Designing a nanobody against an MqsA family antitoxin

The target is a bacterial type II toxin-antitoxin system MqsA family antitoxin.

Target sequence: MSDTSQICPICGGKKTKGKTTLSADLGSGVVVVREVEATICSQCGEEWIDDATARKLEDIVNDARVRQLQVEVAAMK

Starting nanobody, numbered sequentially along the chain: QVQLQESGGGLVQAGGSLRLSCAASGTEDFNYYTGWYRQAPGKQREWVAGINSNGNIFYADFVKGRFTISRDNAKNTVFLQMNSLKPEDTAVYYCNRRSILYDDDDAPWGKGTQVTVSS

Backbone model:
Amino acid sequence: MSDTSQICPICGGKKTKGKTTLSADLGSGVVVVREVEATICSQCGEEWIDDATARKLEDIVNDARVRQLQVEVAAMK
Amino acid sequence: QVQLQESGGGLVQAGGSLRLSCAASGTEDFNYYTGWYRQAPGKQREWVAGINSNGNIFYADFVKGRFTISRDNAKNTVFLQMNSLKPEDTAVYYCNRRSILYDDDDAPWGKGTQVTVSS
Repeated sequence: MSDTSQICPICGGKKTKGKTTLSADLGSGVVVVREVEATICSQCGEEWIDDATARKLEDIVNDARVRQLQVEVAAMK
Repeated sequence: QVQLQESGGGLVQAGGSLRLSCAASGTEDFNYYTGWYRQAPGKQREWVAGINSNGNIFYADFVKGRFTISRDNAKNTVFLQMNSLKPEDTAVYYCNRRSILYDDDDAPWGKGTQVTVSS
């Protein structure tokens, strides 16, 4: 039973769980978030990040904008 | 929400070049994986190329050597430089960030940009 199958639906390659680092350039500043959990395809490079994680990343960016931070480096837990 | 918009398509003769752009319509977007995909009439949409959050680049076998993907991080814009175009490359080209999983996997596609390669 593999609903989160190890087969990439885009290219047929292998998907594995891993971590990645994301950055956002706000113009007035930069936010970097480390240790973001993702499922990654080794063949086409697709990186899947679940909706809850994506919303958290959006919150981090919004907070940085409101606080007018020029540089923010965060770790996802 | 970030929306991606494709541009740069057009009509070109075989052997010619086009540069496609994939721009975020919102502000303050992470450099998520961005892929280029294409769909010719009567065919299934197929993956063409991608660039991930670390800047690693991936190409489908049929376009390797002819296309180059790149990203301008300051503008969070992804490009597809298409050289040595063939009539078989005729399709609507889409960019998308299908990397975010939704409960129903419902990542929307944009309108795309038409690429037409004549003999």

All structures here are computational predictions, and every outcome is computed from the modelled interface rather than measured.

What does F30→L + Y32→R + Y33→K do to the starting nanobody? It is expected to reduce affinity greatly, and no reliable pose emerges. In the starting CDR1, F30 and Y32 cover a hydrophobic patch around target L22 and L57, while Y33 hydrogen-bonds to the backbone of target C44. Removing these rings probably costs too much packing. The starting design remains the baseline.

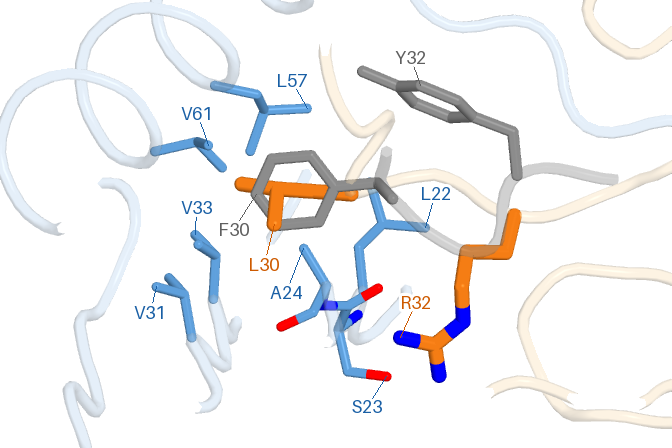
F30→L + Y32→R laid onto the earlier pose near target L22, L57 and V61, with old side chains gray, new ones orange and target residues blue. Throughout, dashed lines are the polar contacts of just the one model drawn; the text follows the consensus of the predictions, so the two can differ.

How does D29→E + Y32→F + Y33→K compare? This candidate comes out far behind in the prediction and cannot be placed with confidence. Binder D29 only grazes the target, and position 32 stays aromatic. Suspicion therefore falls on Y33→K, shared with the previous candidate, although it is not tested alone.

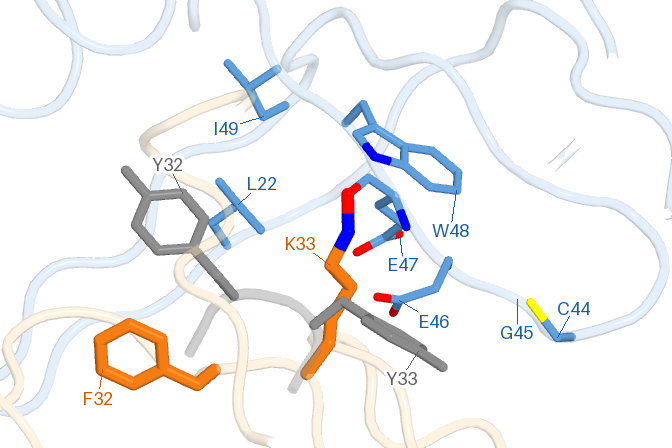
Y33→K + Y32→F beside target L22 and the stretch from C44 to I49.

What follows from E28→Q + F30→I + N31→F? The modelled interface improves. Binder N31 hydrogen-bonds to target S23, whereas F31, in a shifted pose, lies against target L22, S23, A24, L57 and V61. It takes over much of the surface that binder F30 covered, leaving the smaller I30 on target A24 and V61. Binder Q28 gives up the salt bridge to target R65 and binder Y32 loses its packing, but framework W47 gains target C11 and Q43. A ring at 31 may suit the hydrophobic patch well enough to repay those losses. All three mutations enter the baseline.

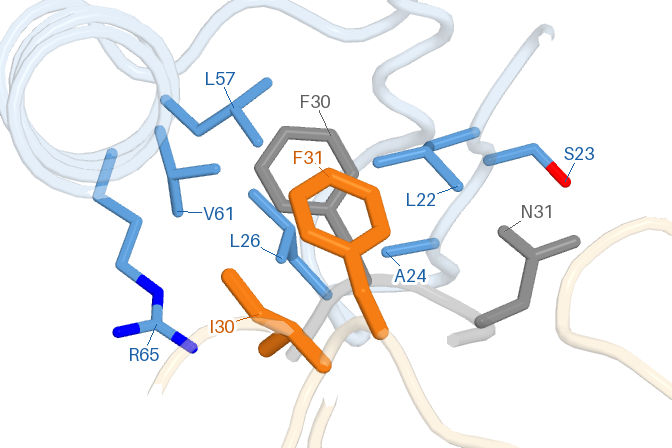
F30→I + N31→F with target L22, S23, A24, L57 and V61.

Where does I30→L + S53→T + Y102→F land? It is predicted to be neutral, so the baseline stands. Binder L30 reaches target L26 as well, and binder T53 exchanges a backbone hydrogen bond with target S23 for packing on L22 and a hydrogen bond to E47. Lacking a hydroxyl, binder F102 still rests on target E58 but no longer hydrogen-bonds to it. Gains and losses appear to cancel.

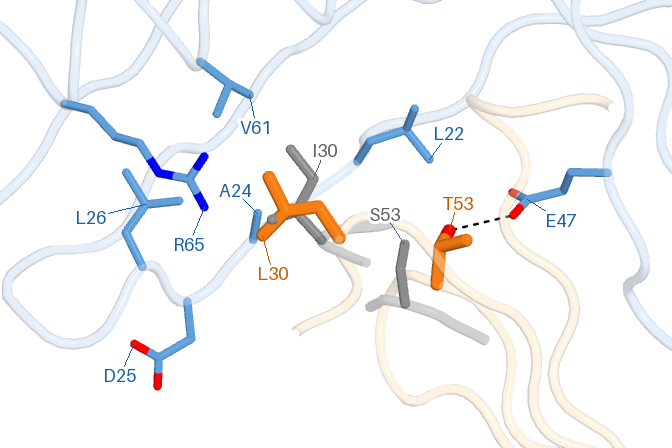
I30→L + S53→T among target L22, A24, L26, E47 and V61.

What is the effect of I30→F + F31→D + N54→G? The candidate underperforms badly in silico. Binder F30 reclaims the hydrophobic patch, but D31 only brushes target S23, and binder G54 loses the hydrogen bond to that serine. A ring at 30 apparently cannot make up for these changes, perhaps because a carboxylate is costly beside a nonpolar surface.

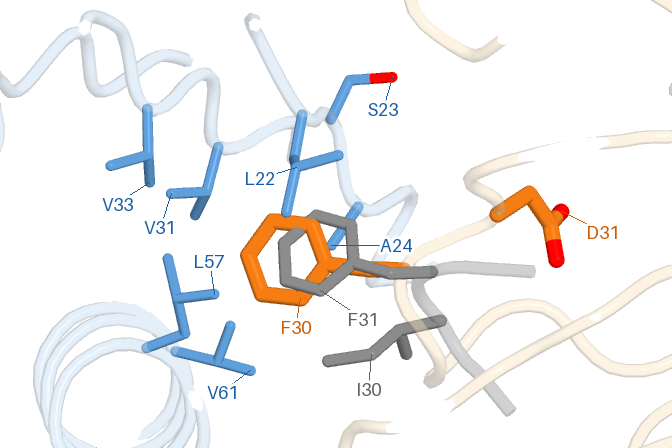
I30→F + F31→D against target L22, S23, A24, V33, L57 and V61.

How does F31→T + Y33→F + I100→W fare? It is predicted to be strongly deleterious, with no dependable pose. Threonine is much smaller than the binder's F31 ring, and phenylalanine at 33 lacks the hydroxyl to bond with the backbone of target C44. Tryptophan may also crowd the place where binder I100 meets target L22, E47 and I49. Any of these could be responsible.

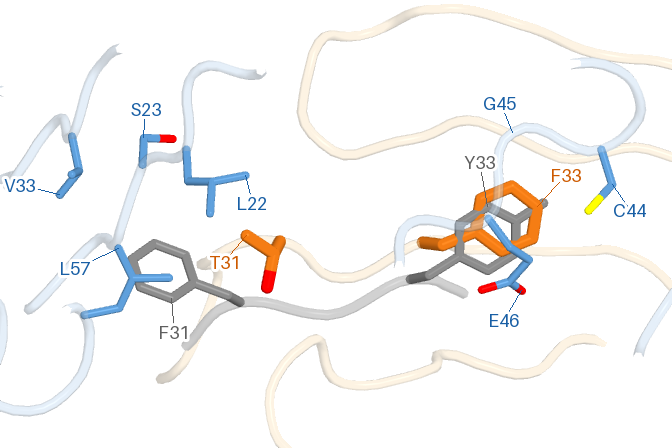
F31→T + Y33→F near target L22, S23, C44, E46 and L57.

Does I30→L + S53→T + L101→V change anything? It comes out about level in the prediction and is not kept. Binder L30 again adds target L26, and binder T53 touches target L22. The shorter V101 in CDR3 keeps target A54 while trading L57 for I49. Modest changes of shape seem tolerable at these positions.

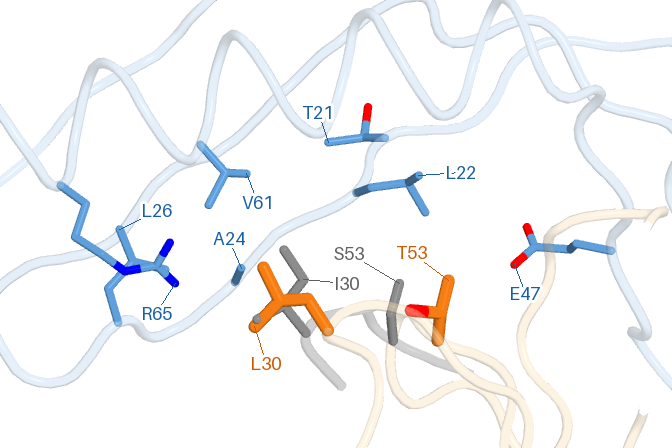
I30→L + S53→T alongside target T21, L22, A24, L26 and V61.

What happens with I30→N + N52→R + I100→K? The modelled interface deteriorates sharply. Binder R52 and K100 form salt bridges with target E47 and E46, respectively, yet position 100 loses target L22 and I49, and position 30 loses target V61. Hydrogen bonds from CDR2 to target S23 also disappear. The likely lesson is that charge pairs, which must shed water to form, do not repay the lost packing and hydrogen bonds.

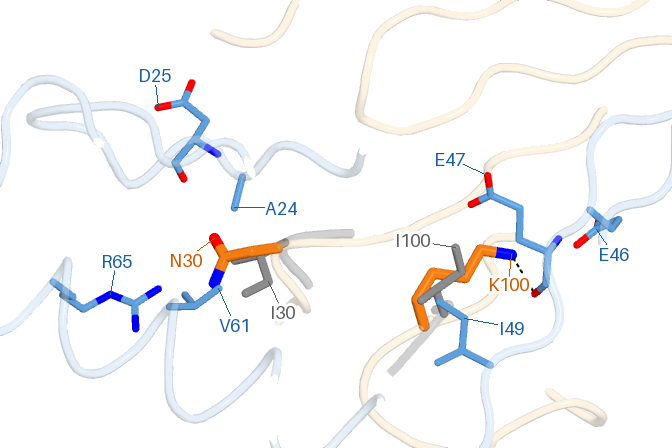
I100→K + I30→N with target A24, E46, E47, I49 and V61.

How does the nanobody respond to F31→W + Y33→H + R98→G? A large drop in affinity is expected, and the pose is uncertain. In the baseline, binder R98 forms a salt bridge with target E46, hydrogen-bonds to the E47 backbone and lies against W48. Glycine has no side chain to do this work, though the altered CDR1 rings may share the blame.

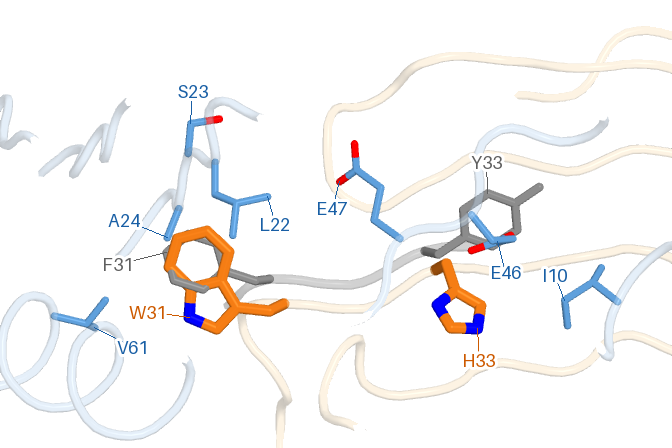
F31→W + Y33→H near target I10, L22, A24, E46 and E47.

What comes of S53→L + F58→L + Y102→W? This candidate falls far behind in the prediction, without a trustworthy pose. The baseline has the small binder S53 at target S23, binder F58 on target C44 and G45, and binder Y102 hydrogen-bonded to target E58. Leucine may be too bulky at 53, but there are no new contacts to confirm it.

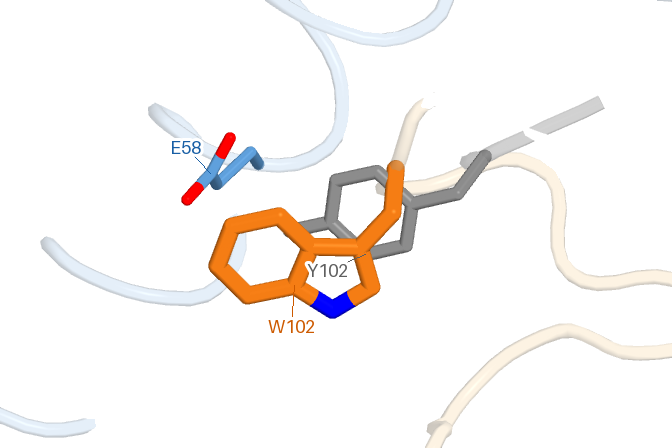
Y102→W beside target E58.

And what of S53→L + N54→T + F58→M? It too underperforms severely in silico and yields no convincing placement. Binder S53 and N54 both hydrogen-bond to target S23 in the baseline, and both are replaced. The recurrence of leucine at 53 fits a size limit there, although both candidates carrying it also change position 58.

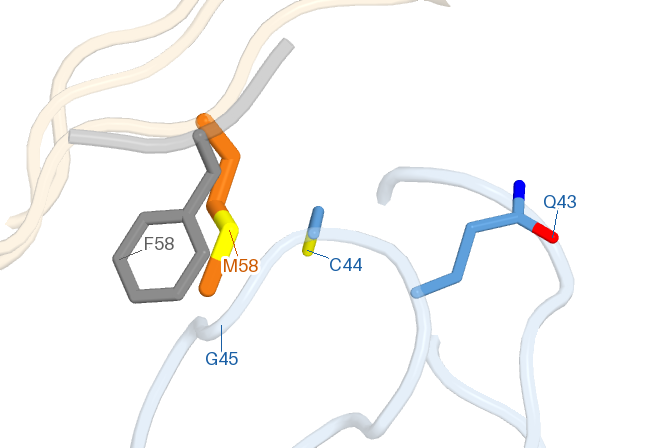
F58→M next to target Q43, C44 and G45.

Which way does F31→L + S53→D + R98→K move the design? It is expected to reduce affinity substantially. Binder L31 keeps target L22, S23 and A24 but no longer reaches L57 and V61 on the helix. Binder D53 brings a negative charge close to target E47, and binder K98 touches target I10 in place of arginine's contacts with E46, E47 and W48. Each is a plausible cost, and even the conservative mutations fail to preserve the contacts.

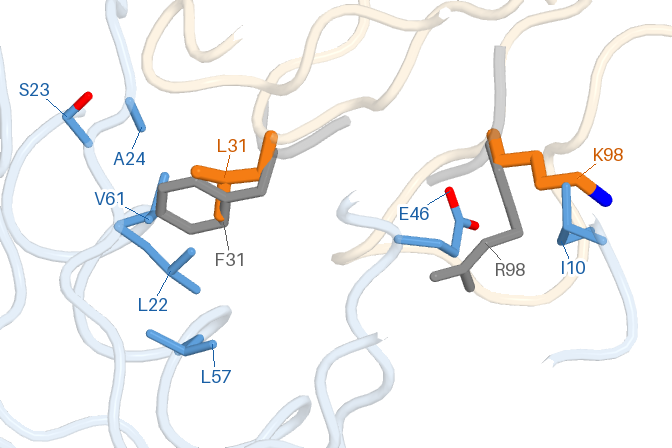
F31→L + R98→K among target I10, L22, E46, L57 and V61.

What does F31→Y + F58→V + L101→Y bring? The modelled interface deteriorates greatly, leaving no reliable pose. Tyrosine at binder position 31 would add a hydroxyl to a largely nonpolar site, while at 101 it would put a large ring where leucine meets target A54 and L57. These possible costs cannot be separated from the change at 58.

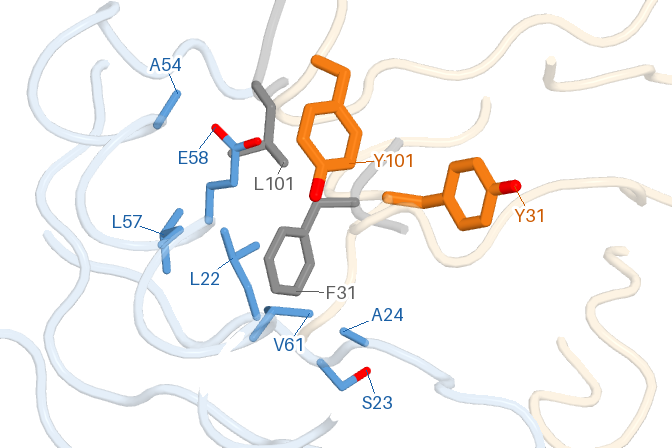
F31→Y + L101→Y with target L22, A24, A54, L57 and V61.

How does Y33→R + S53→I + I100→V turn out? The combination is predicted to be highly deleterious, and its placement is unresolved. Arginine might seem suited to the nearby target E46, but it replaces the binder tyrosine that lies along target C44, G45 and E46. As with lysine earlier, charge may be a poor substitute for that fit. A larger residue at 53 and a shorter one at 100 could also contribute.

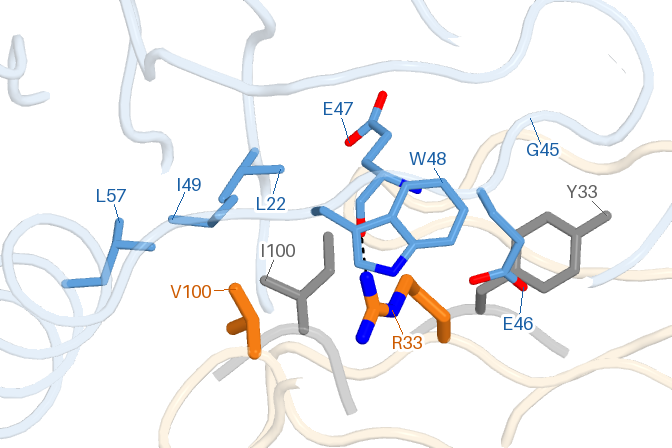
Y33→R + I100→V near target L22, G45, E46, E47 and I49.

What results from I30→T + N54→Y + F58→N? This candidate outperforms the baseline in silico and replaces it. Binder Y54 rests on target T21, where asparagine instead hydrogen-bonded to target S23. Binder N58 contacts target Q43 and C44 rather than C44 and G45, and binder N52 gains a hydrogen bond to target E47. Meanwhile, binder T30 only skims the surface, suggesting that close packing at 30 is dispensable with F31 present. The new CDR2 contacts may explain the gain, but no mutation can be credited alone.

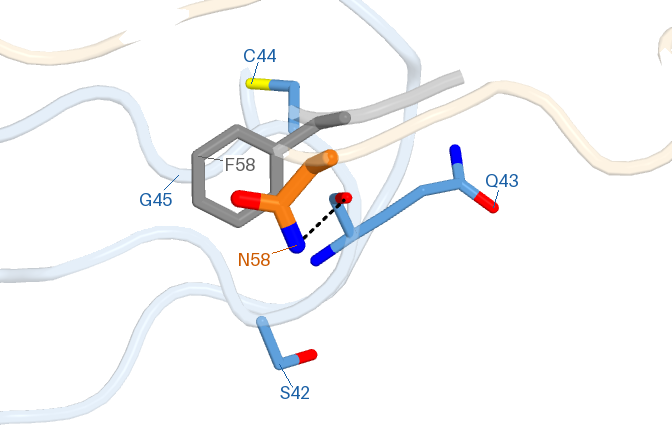
F58→N beside target S42, Q43, C44 and G45.

Where does Q28→D + T30→Y + Y54→H stand against this baseline? It comes out behind in the prediction. Binder position 28 has no lasting contact either way. Binder Y30 spreads over target A24, D25, L26 and V61, and binder H54 hydrogen-bonds to target E47 and the T21 backbone. However, binder N52 and S53 lose their hydrogen bonds, and binder L101 leaves target L57 while gaining I49. The added contacts may come at the expense of more useful ones.

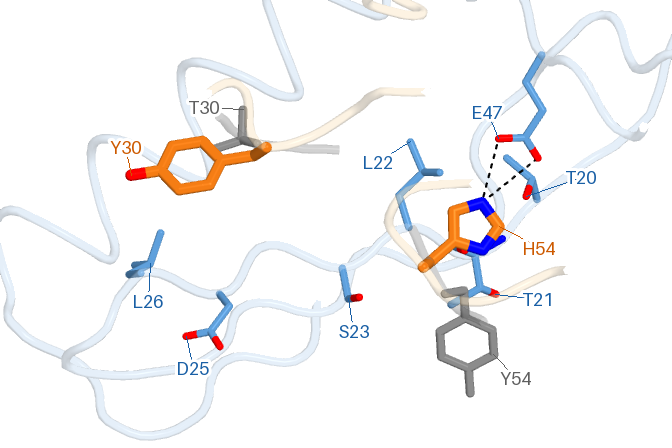
T30→Y + Y54→H with target T21, L22, D25, L26 and E47.

What is the outcome of Q28→S + F31→D + L101→Y? Affinity is expected to fall steeply, and no credible pose is found. Binder Q28 has no steady contact to lose, so the likelier causes are a charge replacing the F31 ring and extra bulk at 101 against the target helix. Both mutations also appear in earlier candidates that fare poorly.

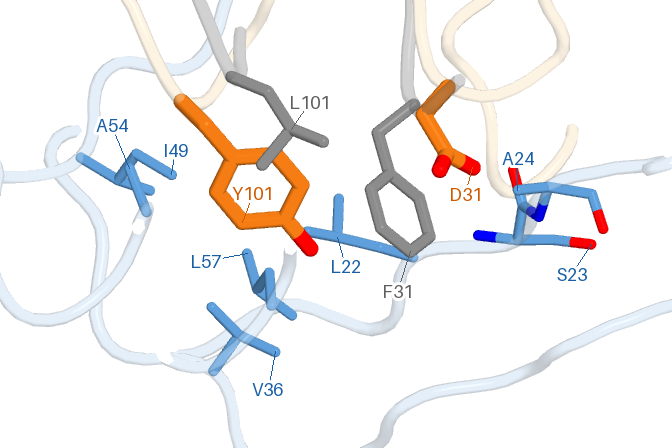
F31→D + L101→Y laid onto the earlier pose near target L22, A24, I49, A54 and L57.

How does F31→N + N58→Y + I100→V perform? It underperforms by a wide margin in silico, again without a dependable pose. Asparagine is the binder's original residue at 31, but it then had F30 beside it. With threonine at 30, neither position offers a ring to the patch around target L22, L57 and V61. That probably matters, though the mutations at 58 and 100 may add to the loss. The baseline is retained.

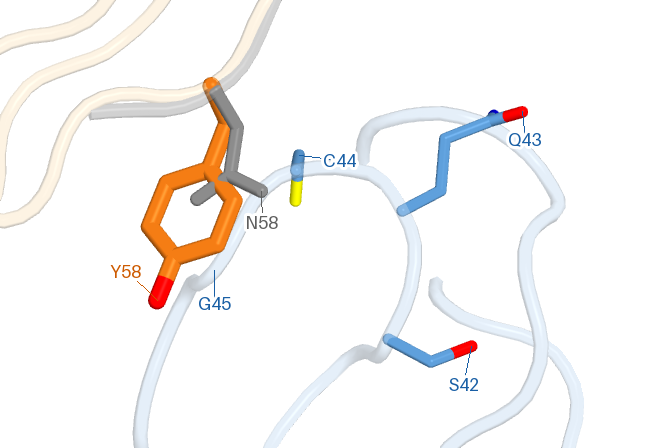
N58→Y laid onto the earlier pose beside target S42, Q43, C44 and G45.

The best design overall carries E28→Q + F30→T + N31→F + N54→Y + F58→N. It comes out far ahead of the starting nanobody in the prediction, with a confidently modelled interface.

Final sequence: QVQLQESGGGLVQAGGSLRLSCAASGTQDTFYYTGWYRQAPGKQREWVAGINSYGNINYADFVKGRFTISRDNAKNTVFLQMNSLKPEDTAVYYCNRRSILYDDDDAPWGKGTQVTVSS

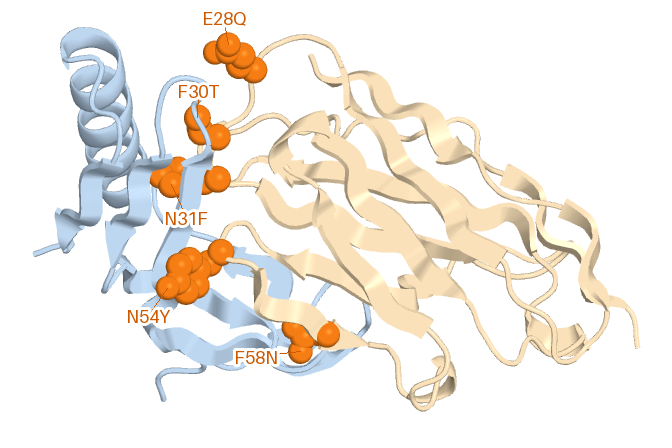
The whole final complex, with the target pale blue, the binder pale orange and side chains that differ from the start as orange spheres.

Against this target, the predictions favor a phenylalanine at binder position 31, spanning target L22 to A24 on the strand and L57 and V61 on the helix. They also favor binder Y33 bonded to the backbone of target C44, and binder R98 paired with target E46. Aliphatic side chains suit CDR3, with I100 on target L22 and I49, and leucine or valine at 101 on target A54. Framework Y37 and W47 cover the target loops around I10 and C44. In CDR2, the preferred set is N52, a small uncharged residue at 53, Y54 and N58. Binder positions 28 and 30 appear to need little contact once F31 is present.

The predictions disfavor candidates that replace binder F31, Y33 or R98, put bulk or negative charge at 53, place tyrosine at 101, or trade the packing at 100 for a salt bridge. Because the mutations come in groups, each of these preferences is an inference from combined changes.